# Reading a nanobody interface on an acyl carrier protein

The target, an acyl carrier protein from Pseudobdellovibrionaceae: MNQYSTQVVDIVNNILHEKFEVPKDALVPTANLKEDLQLDSLDFVDMFILLEQETGKNPQNVDFMKIKNLGDIYQLVSELTVQETVN

The starting binder, a nanobody of 123 residues: QVQLVESGGGLVQAGGSLRLSCAASGFTDSILAYGWYRQAPGKEREFVAAITVIRGSIYYADSVKGRFTISRDNAKNTVYLQMNSLKPEDTAVYYCAVMALDSESGNNLKWYWGQGTQVTVSS

Folding the sequences together gives this model.
Amino acid sequence: MNQYSTQVVDIVNNILHEKFEVPKDALVPTANLKEDLQLDSLDFVDMFILLEQETGKNPQNVDFMKIKNLGDIYQLVSELTVQETVN
Amino acid sequence: QVQLVESGGGLVQAGGSLRLSCAASGFTDSILAYGWYRQAPGKEREFVAAITVIRGSIYYADSVKGRFTISRDNAKNTVYLQMNSLKPEDTAVYYCAVMALDSESGNNLKWYWGQGTQVTVSS
């Protein structure tokens, strides 16, 4: 089950569905970004620009070695947005 | 080291045009994207436009779509923002931004920012 807020999930999923044509039923946290969602390394550049546009936040250091599944993107976006709600 | 130098800002009447430039230097690894952001006094910084280097994808904020055009030089280290049909609400400090990989690891994606150039649109 998805552990992330509906806001985070909606932001990420809308980008992937609307801009990258990923089917909604493929958008599960365990989906591999490359293998299951067919996103390449250039897609990540576009995806991060779109995330920044939607959230107004800039991830400072994104380690590509740690970004493999959709859940990793949810975690990244949660960290950008949750700083205002978690001590 | 890494340097982003914006130019082309100034004072212009509503309906007028300005062209911003940003020269990027000191990047040893690949630049992946260029962007323009702006911040008006008392407001949050907002996205204006971006262009990706390899694929050439272009993105605009809805508030500037159709009026602003982002482009880059074929020499690849200069980005431009052509601003037409300017409105008083476009008044802000405009920042150039670069998305690039960290040269040391090559695994970390970073945004780098210029110092900003003032654009003032009088009514």
């Amino acid at each position: 089950m998805n552990q992330y807020s509906t806001q985070v999930v909606d932001i990420v999923n809308n980008i992937l569905h609307e801009k990258f044509e990923v089917p909604k039923d493929a958008l599960v946290p365990t989906a591999n970004l490359k293998e299951d969602l067919q996103l390449d390394s250039l897609d990540f550049v576009d995806m991060f620009i779109l995330l920044e546009q939607e959230t107004g936040k800039n991830p400072q250091n994104v380690d590509f070695m740690k970004i493999k599944n959709l859940g990793d993107i949810y975690q990244l976006v949660s960290e950008l947005t949750v700083q205002e709600t978690v001590n | 080291q890494v340097q982003l130098v914006e130019s082309g800002g100034g004072l212009v009447q509503a309906g007028g045009s300005l062209r911003l430039s940003c020269a990027a230097s000191g990047f040893t690894d690949s630049i992946l994207a260029y962007g323009w952001y702006r911040q008006a006094p008392g407001k949050e910084r907002e996205f204006v436009a971006a262009i990706t280097v390899i694929r050439g994808s272009i993105y605009y904020a809805d508030s500037v779509k159709g009026r602003f055009t982002i482009s880059r030089d074929n020499a690849k280290n200069t980005v431009y923002l052509q601003m037409n049909s300017l409105k008083p609400e476009d008044t802000a400090v405009y920042y150039c931004a670069v998305m690039a990989l960290d040269s040391e690891s090559g695994n970390n994606l970073k945004w780098y920012w210029g110092q900003g150039t003032q654009v003032t649109v009088s009514s």

The site had two adjoining parts. A helical stretch of the target displayed the hydrophobic Leu42, Val45, Phe48, Ile49 and Leu50 among the acidic Asp43, Asp46 and Glu52. Beside it, a loop from Asn58 to Gln60 led into a short strand, Asn61 to Asp63, followed by Phe64 and Met65. The binder's CDR1, CDR2 and framework met the helix, while CDR3 reached across to the strand. Residues are numbered sequentially along each chain, not by an antibody scheme.

All structures and binding effects described here came from computation, not from experiment. Each mutant was built on the best design so far, the incumbent, and compared with it.

## The acidic helix and the Phe64 edge

The first change was R55D in CDR2, where Arg55 had leaned on the target's Leu42 and formed a salt bridge with Asp43. It was predicted to impair binding. The aspartate lay near the target's Asp46, the pose shifted, and the binder's Ser57 and Tyr59 both lost their hydrogen bonds to that residue. Replacing an attraction with a repulsion probably unsettled the neighboring contacts too.

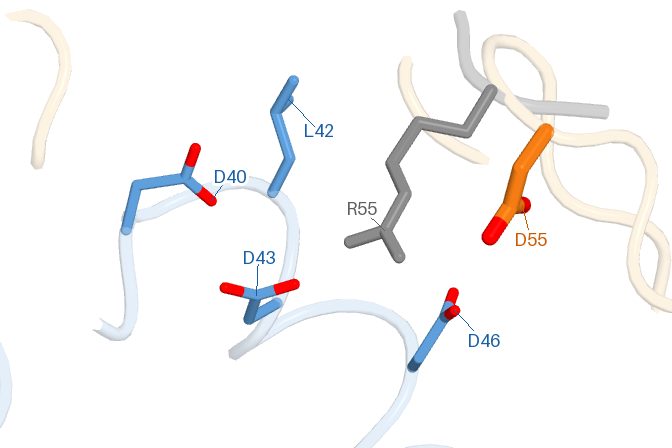
R55D is shown with the old side chain in gray, the new one in orange, and the target's Asp40, Leu42, Asp43 and Asp46 in blue. These views use one predicted model apiece and draw its polar contacts as dashes; the description keeps to bonds found in a majority of the models.

L101F enlarged a CDR3 leucine that rested against the target's Phe64. Predicted binding stayed about the same. Phenylalanine kept the contact, and pairing two aromatic rings apparently offered nothing beyond what leucine supplied.

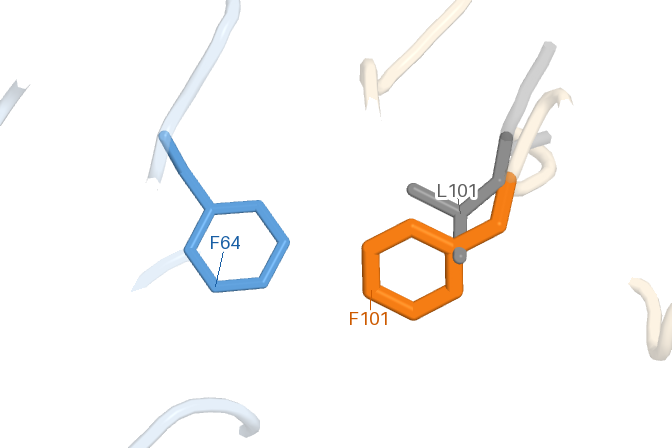
L101F is shown beside the target's Phe64.

N108R replaced an asparagine that touched the target's Asp63. The change was expected neither to help nor to hurt. The arginine lay against the target's Asn61 instead and formed no salt bridge, a reminder that placing a positive charge near an acid does not guarantee a pairing.

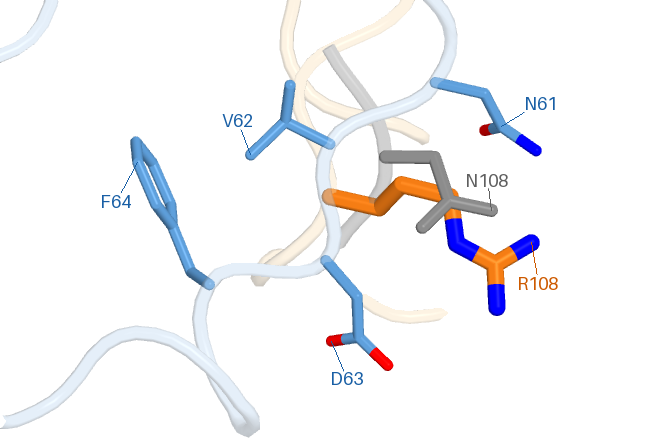
N108R is shown with the target's Asn61, Val62, Asp63 and Phe64.

One mutant combined T52I, I54F and N107K. The binder's Thr52 had only grazed the target's Val45, Asp46 and Ile49, Ile54 had touched Leu42, and Asn107 had contacted Met65 while making a backbone hydrogen bond with Phe64. This mutant was predicted to bind more weakly. Ile52 settled against Val45 and Ile49, and Phe54 stayed on Leu42, but Lys107 lacked the backbone bond and hardly reached Met65. That loss may have outweighed the added packing, although the three effects could not be separated.

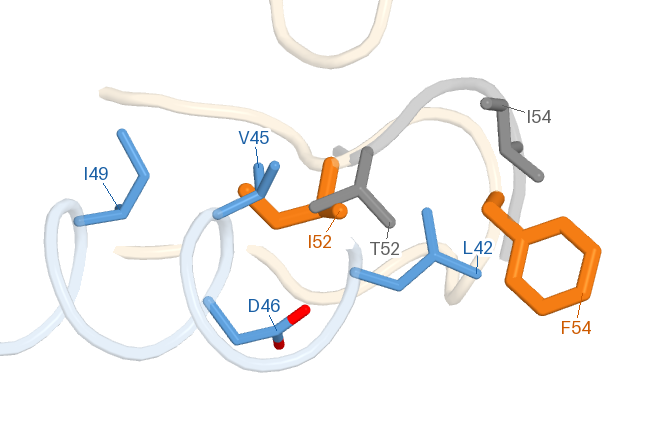
T52I and I54F are shown with the target's Leu42, Val45, Asp46 and Ile49.

## The hydrophobic ridge and its borders

In CDR1, L32A shortened a leucine that sat against the target's Val45. The predicted stability of the complex was essentially unchanged. Alanine still reached Val45, suggesting that the rest of the leucine had contributed little.

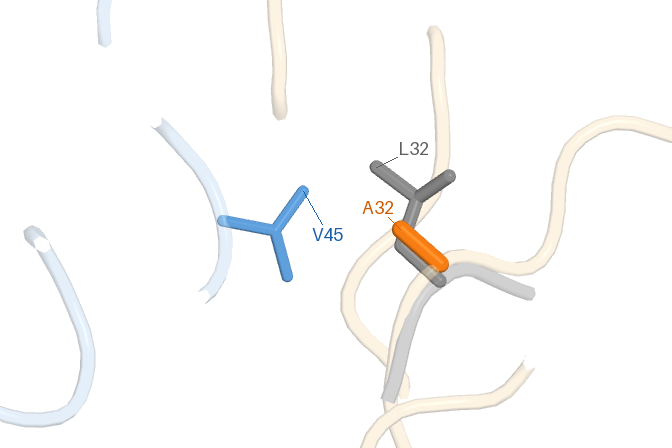
L32A is shown beside the target's Val45.

The binder's Ser57 donated a hydrogen bond to the target's Asp46, and S57R put a positive charge in its place. This had no clear effect on predicted binding. Arginine did form a salt bridge with Asp46, but the cost of desolvating and ordering a long charged side chain may have cancelled the gain.

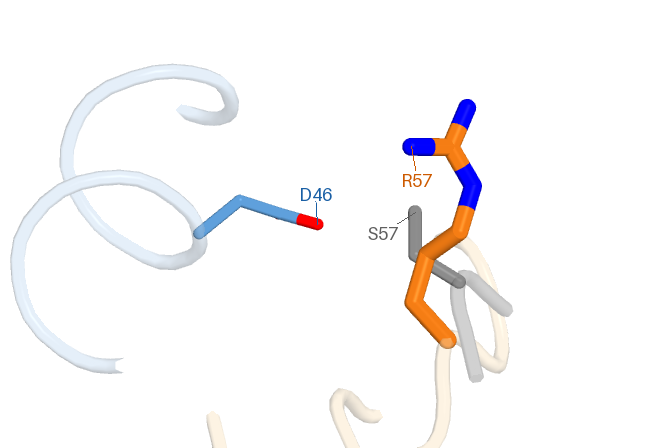
S57R is shown beside the target's Asp46.

L109I altered a CDR3 leucine that touched the target's Phe48 and Phe64 and shared a backbone hydrogen bond with Val62. The mutant was predicted to bind about as tightly as the incumbent. Isoleucine preserved all these contacts, so the branching of the side chain seemed to matter little.

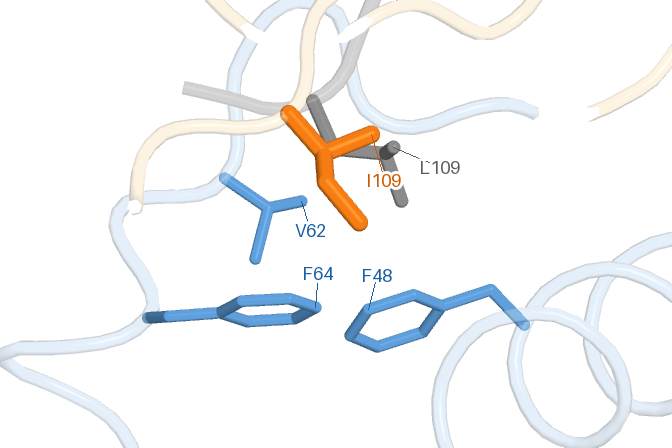
L109I is shown with the target's Phe48, Val62 and Phe64.

I54V trimmed one carbon from the CDR2 residue lying on the target's Leu42. Again, predicted binding held steady. Valine maintained the contact, which evidently did not demand an exact fit.

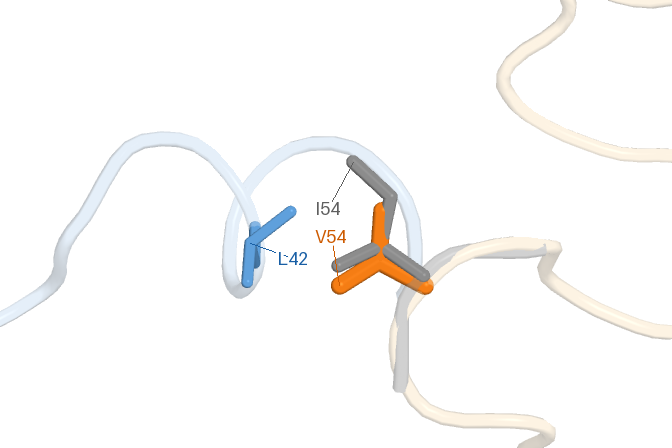
I54V is shown beside the target's Leu42.

Three arginines entered together as Y59R, N107R and K110R. The binder's Tyr59 had hydrogen-bonded to the target's Asp46 and lain across Ile49 and Leu50, Asn107 had held Phe64 and Met65, and Lys110 had touched Asn61. The combination was predicted to destabilize the complex. No reliable pose emerged, so new contacts could not be assigned. Removing the tyrosine was one plausible cause, but the result at least showed that an acidic target does not reward positive charge indiscriminately.

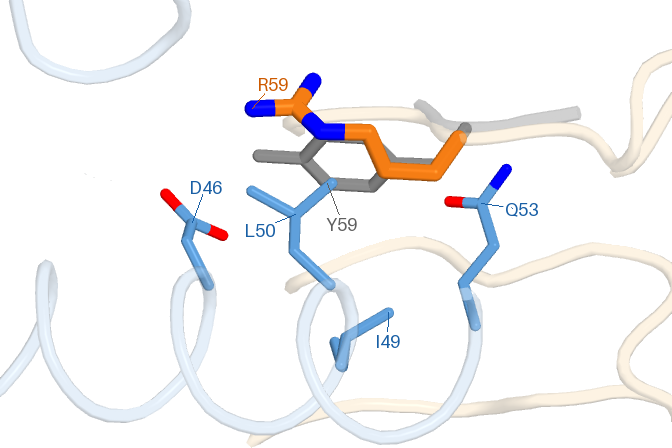
Y59R is shown with the target's Asp46, Ile49, Leu50 and Gln53.

## CDR3 along the loop and strand

N107T changed only the asparagine that contacted the target's Met65 and bonded to the backbone of Phe64. It was expected to make little difference to binding. Threonine retained both interactions, as might be anticipated for a similarly compact residue when the hydrogen bond belongs to the main chain. The starting design remained the incumbent.

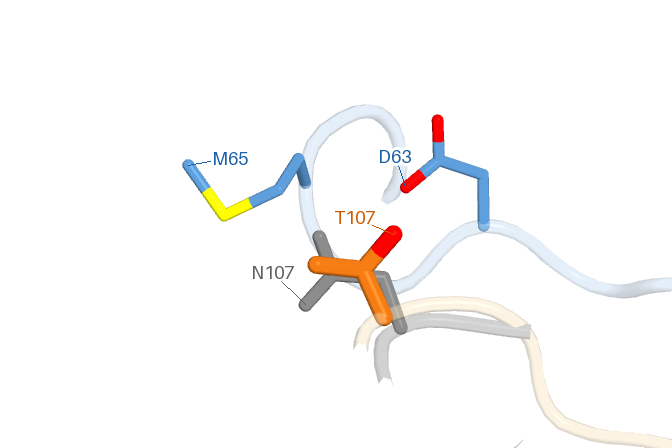
N107T is shown with the target's Asp63 and Met65.

W111Y exchanged a tryptophan that lay against the target's Ile49, Glu52 and Asn58. This change was predicted to improve binding, and the mutant became the incumbent. In a shifted pose, Tyr111 hydrogen-bonded to Glu52 and Asn58 and contacted Phe48 and Phe64. The framework's Phe47 gained a backbone bond with the target's Gly56, while Leu109 gave up its own with Val62. Tyrosine probably suited this border between polar and hydrophobic surfaces because it offered both a ring and a hydroxyl.

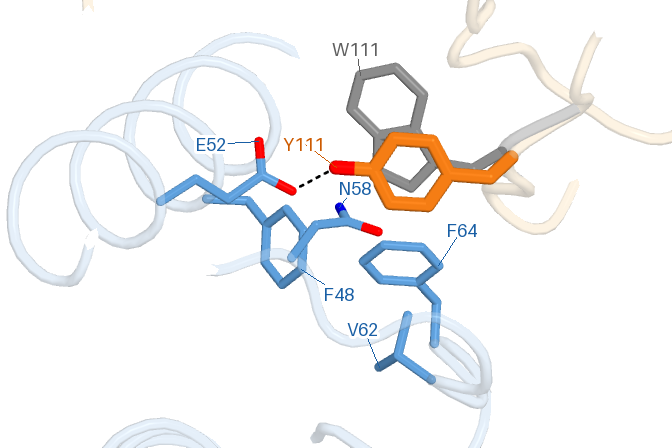
W111Y is shown with the target's Phe48, Glu52, Asn58, Val62 and Phe64, the old binder laid onto the new pose.

K110M followed, at a lysine that now only brushed the target's Phe64. The change was predicted to diminish binding. Methionine touched the target's Asn61, and Leu109 recovered its bond with Val62, but the framework contacts gained with W111Y disappeared. In this setting, drawing CDR3 toward the strand may have cost more than it returned.

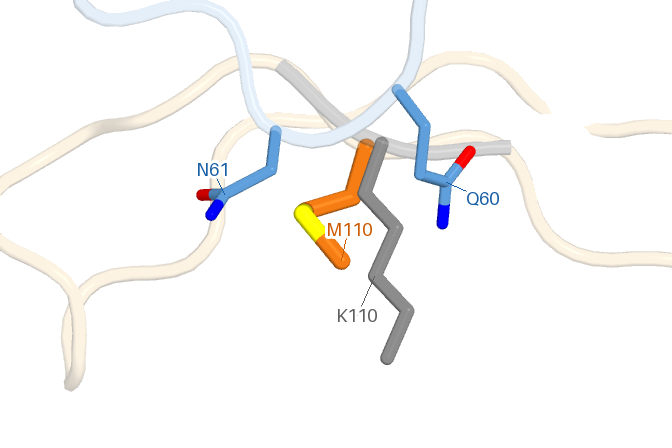
K110M is shown with the target's Gln60 and Asn61, the old binder laid onto the new pose.

## The helix face and the strand pairing

Y59L removed the ring and hydroxyl of the binder's Tyr59, which in the incumbent hydrogen-bonded to the target's Asp46 and covered Ile49, Leu50 and Gln53. This mutant was predicted to bind far more weakly, and it could not be placed on the target with confidence. Leucine could neither bond to the acid nor span the same surface. Together with the earlier mutant containing Y59R, the result suggested that tyrosine anchored CDR2 by doing both jobs.

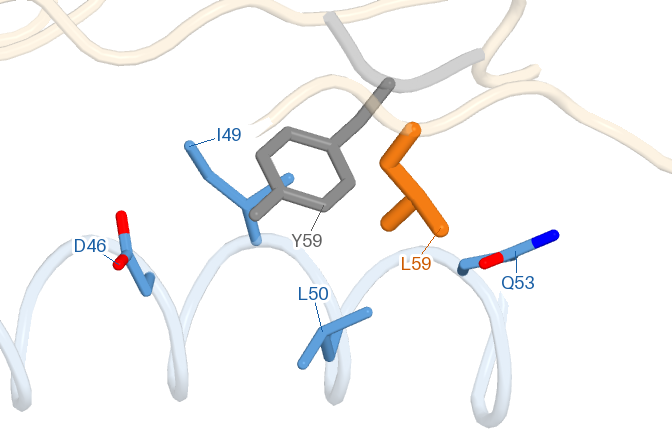
Y59L is shown with the target's Asp46, Ile49, Leu50 and Gln53.

Three consecutive CDR3 residues were replaced by N107S, N108R and L109W. In the incumbent, Asn107 had no persistent partner, Asn108 touched the target's Met65, and Leu109 touched Phe44, Val45 and Phe64. Together the changes were predicted to stabilize the complex, and all three were carried forward.

The pose moved again, giving up the framework contacts gained with W111Y. Ser107 hydrogen-bonded to the target's Asp63 and to the backbone of Phe64. Arg108 formed a salt bridge with Asp63 and a hydrogen bond to the backbone of Asn61. Trp109 spread over Val45, Phe48, Pro59 and Phe64, with backbone bonds to Asn61 and Val62. The loop thus seemed to pair with the strand while filling the hydrophobic surface beside it. No single change could be credited, and N108R alone had been neutral in the starting design.

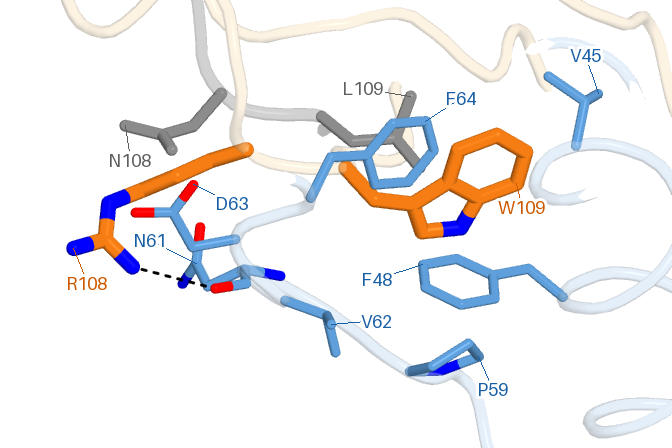
L109W and N108R are shown with the target's Val45, Phe48, Pro59, Asn61, Val62, Asp63 and Phe64, the old binder laid onto the new pose.

## The rim contacts at Leu42 and Phe64

I54E introduced an acid where isoleucine touched the target's Leu42. Predicted binding was neither boosted nor diminished. Glutamate still contacted Leu42, perhaps through its methylene groups while its charge faced solvent. Unlike neighboring position 55, this spot tolerated a negative charge.

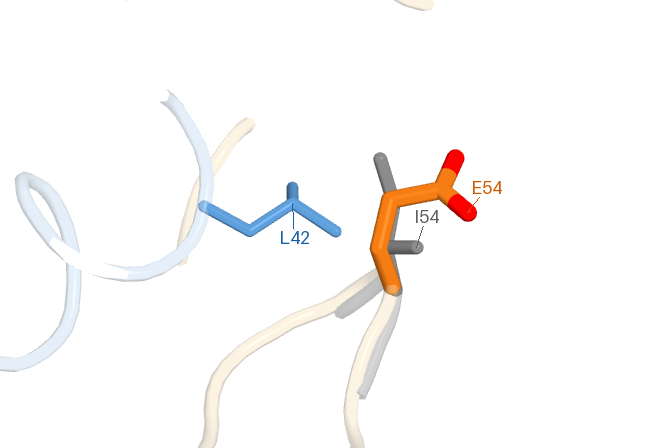
I54E is shown beside the target's Leu42.

L101I rearranged the side chain that met the target's Phe64. The mutant was predicted to bind much as the incumbent did. Isoleucine kept the contact, and the binder's Arg55 gained a salt bridge with the target's Asp46 without evident benefit. Position 101 appeared to accept hydrophobic residues of several shapes.

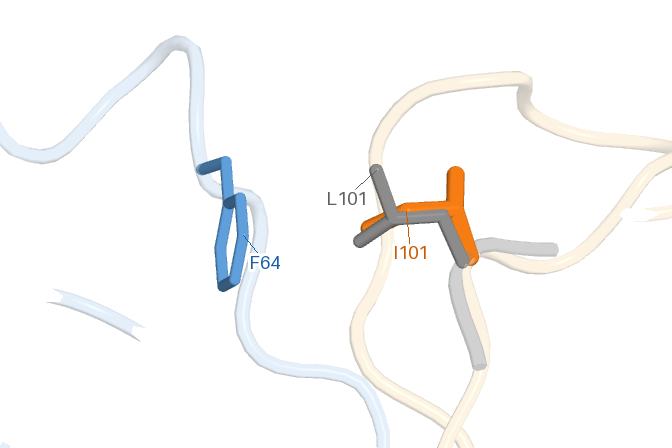
L101I is shown beside the target's Phe64.

## CDR3 from Met65 to Glu52

S107Y, W109I and K110L were made together. Ser107 had bonded to the target's Asp63 and Phe64, Trp109 had covered Val45, Phe48, Pro59 and Phe64, and Lys110 had skimmed Gln60 and Asn61. The set was expected to hurt binding. The backbone bonds survived, but Tyr107 lost the hydrogen bond to Asp63, Ile109 no longer reached Val45 or Pro59, and Leu110 scarcely met Asn61. The binder's Met99 also left the target's Ile49. These side-chain losses probably accounted for the decline, in unknown proportions.

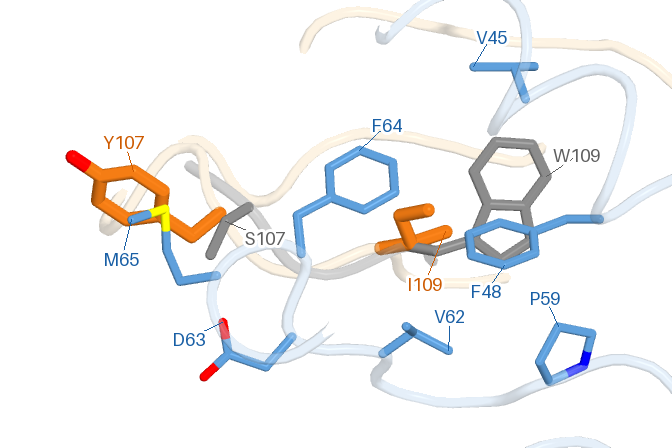
W109I and S107Y are shown with the target's Val45, Phe48, Pro59, Val62, Asp63, Phe64 and Met65.

K110M was then tried in the remodelled loop, where the lysine made only glancing contact with the target's Gln60 and Asn61. Here it was predicted to boost binding, and the mutant became the incumbent. Methionine rested against Asn61 with no contacts lost elsewhere. The same change had been unfavorable earlier, so context evidently mattered: with CDR3 already paired to the strand, methionine could probably add its contact without disturbing the pose.

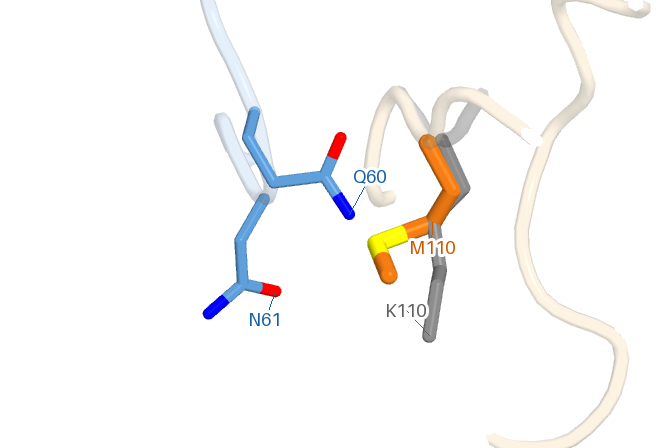
K110M is shown with the target's Gln60 and Asn61.

Y111F deleted the hydroxyl of Tyr111, a residue that hydrogen-bonded to the target's Glu52, contacted Asn58, Pro59 and Gln60, and made a backbone bond to Gln60. The change was predicted to impair binding severely. Phenylalanine lay against Phe48 and Pro59 with neither hydrogen bond, while Trp109 lost the target's Pro59 and Met99 lost Ile49. A new salt bridge between the binder's Glu44 and the target's Lys57 did not compensate. The hydroxyl had probably fixed the ring in a position that also supported its neighbors.

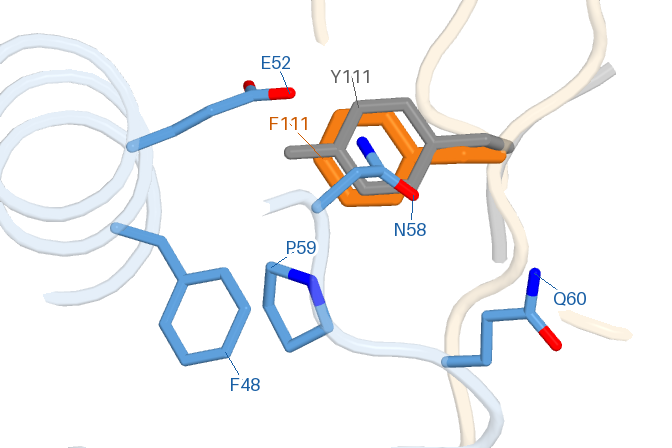
Y111F is shown with the target's Phe48, Glu52, Asn58, Pro59 and Gln60.

## What the target favored

The best design carried N107S, N108R, L109W, K110M and W111Y, all in CDR3. It had a confidently modelled interface and was predicted to bind far more tightly than the starting nanobody.

Its sequence: QVQLVESGGGLVQAGGSLRLSCAASGFTDSILAYGWYRQAPGKEREFVAAITVIRGSIYYADSVKGRFTISRDNAKNTVYLQMNSLKPEDTAVYYCAVMALDSESGSRWMYYWGQGTQVTVSS

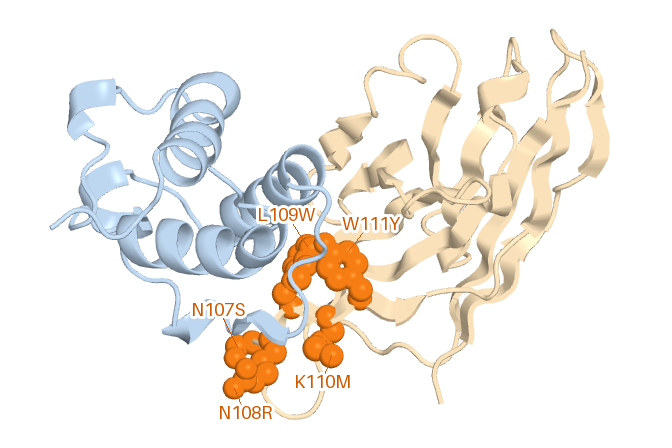
The whole final complex is shown with the target in pale blue, the binder in pale orange, and the side chains that differ from the start as orange spheres.

The predictions favored two tyrosine anchors, each joining ring packing to a hydrogen bond with an acid: the binder's Tyr59 at the target's Asp46, and Tyr111 at Glu52. They also favored CDR3 pairing with the target's backbone from Asn61 to Phe64. The preferred loop combined a small polar residue at 107 and an arginine at 108, both facing Asp63, with a broad aromatic at 109 over Val45, Phe48 and Phe64. Methionine at 110 helped only once that arrangement was in place.

Near the target's Asp40 and Asp43, the predictions preferred the binder's Arg55 to an acid. Binder positions 32, 54, 57 and 101 tolerated the single changes tried but gained nothing from them. The changes to avoid were an acid at 55, leucine at 59 and loss of the hydroxyl at 111. Long or bulky residues at 107 also warranted caution, since they appeared only in combinations predicted to bind more weakly.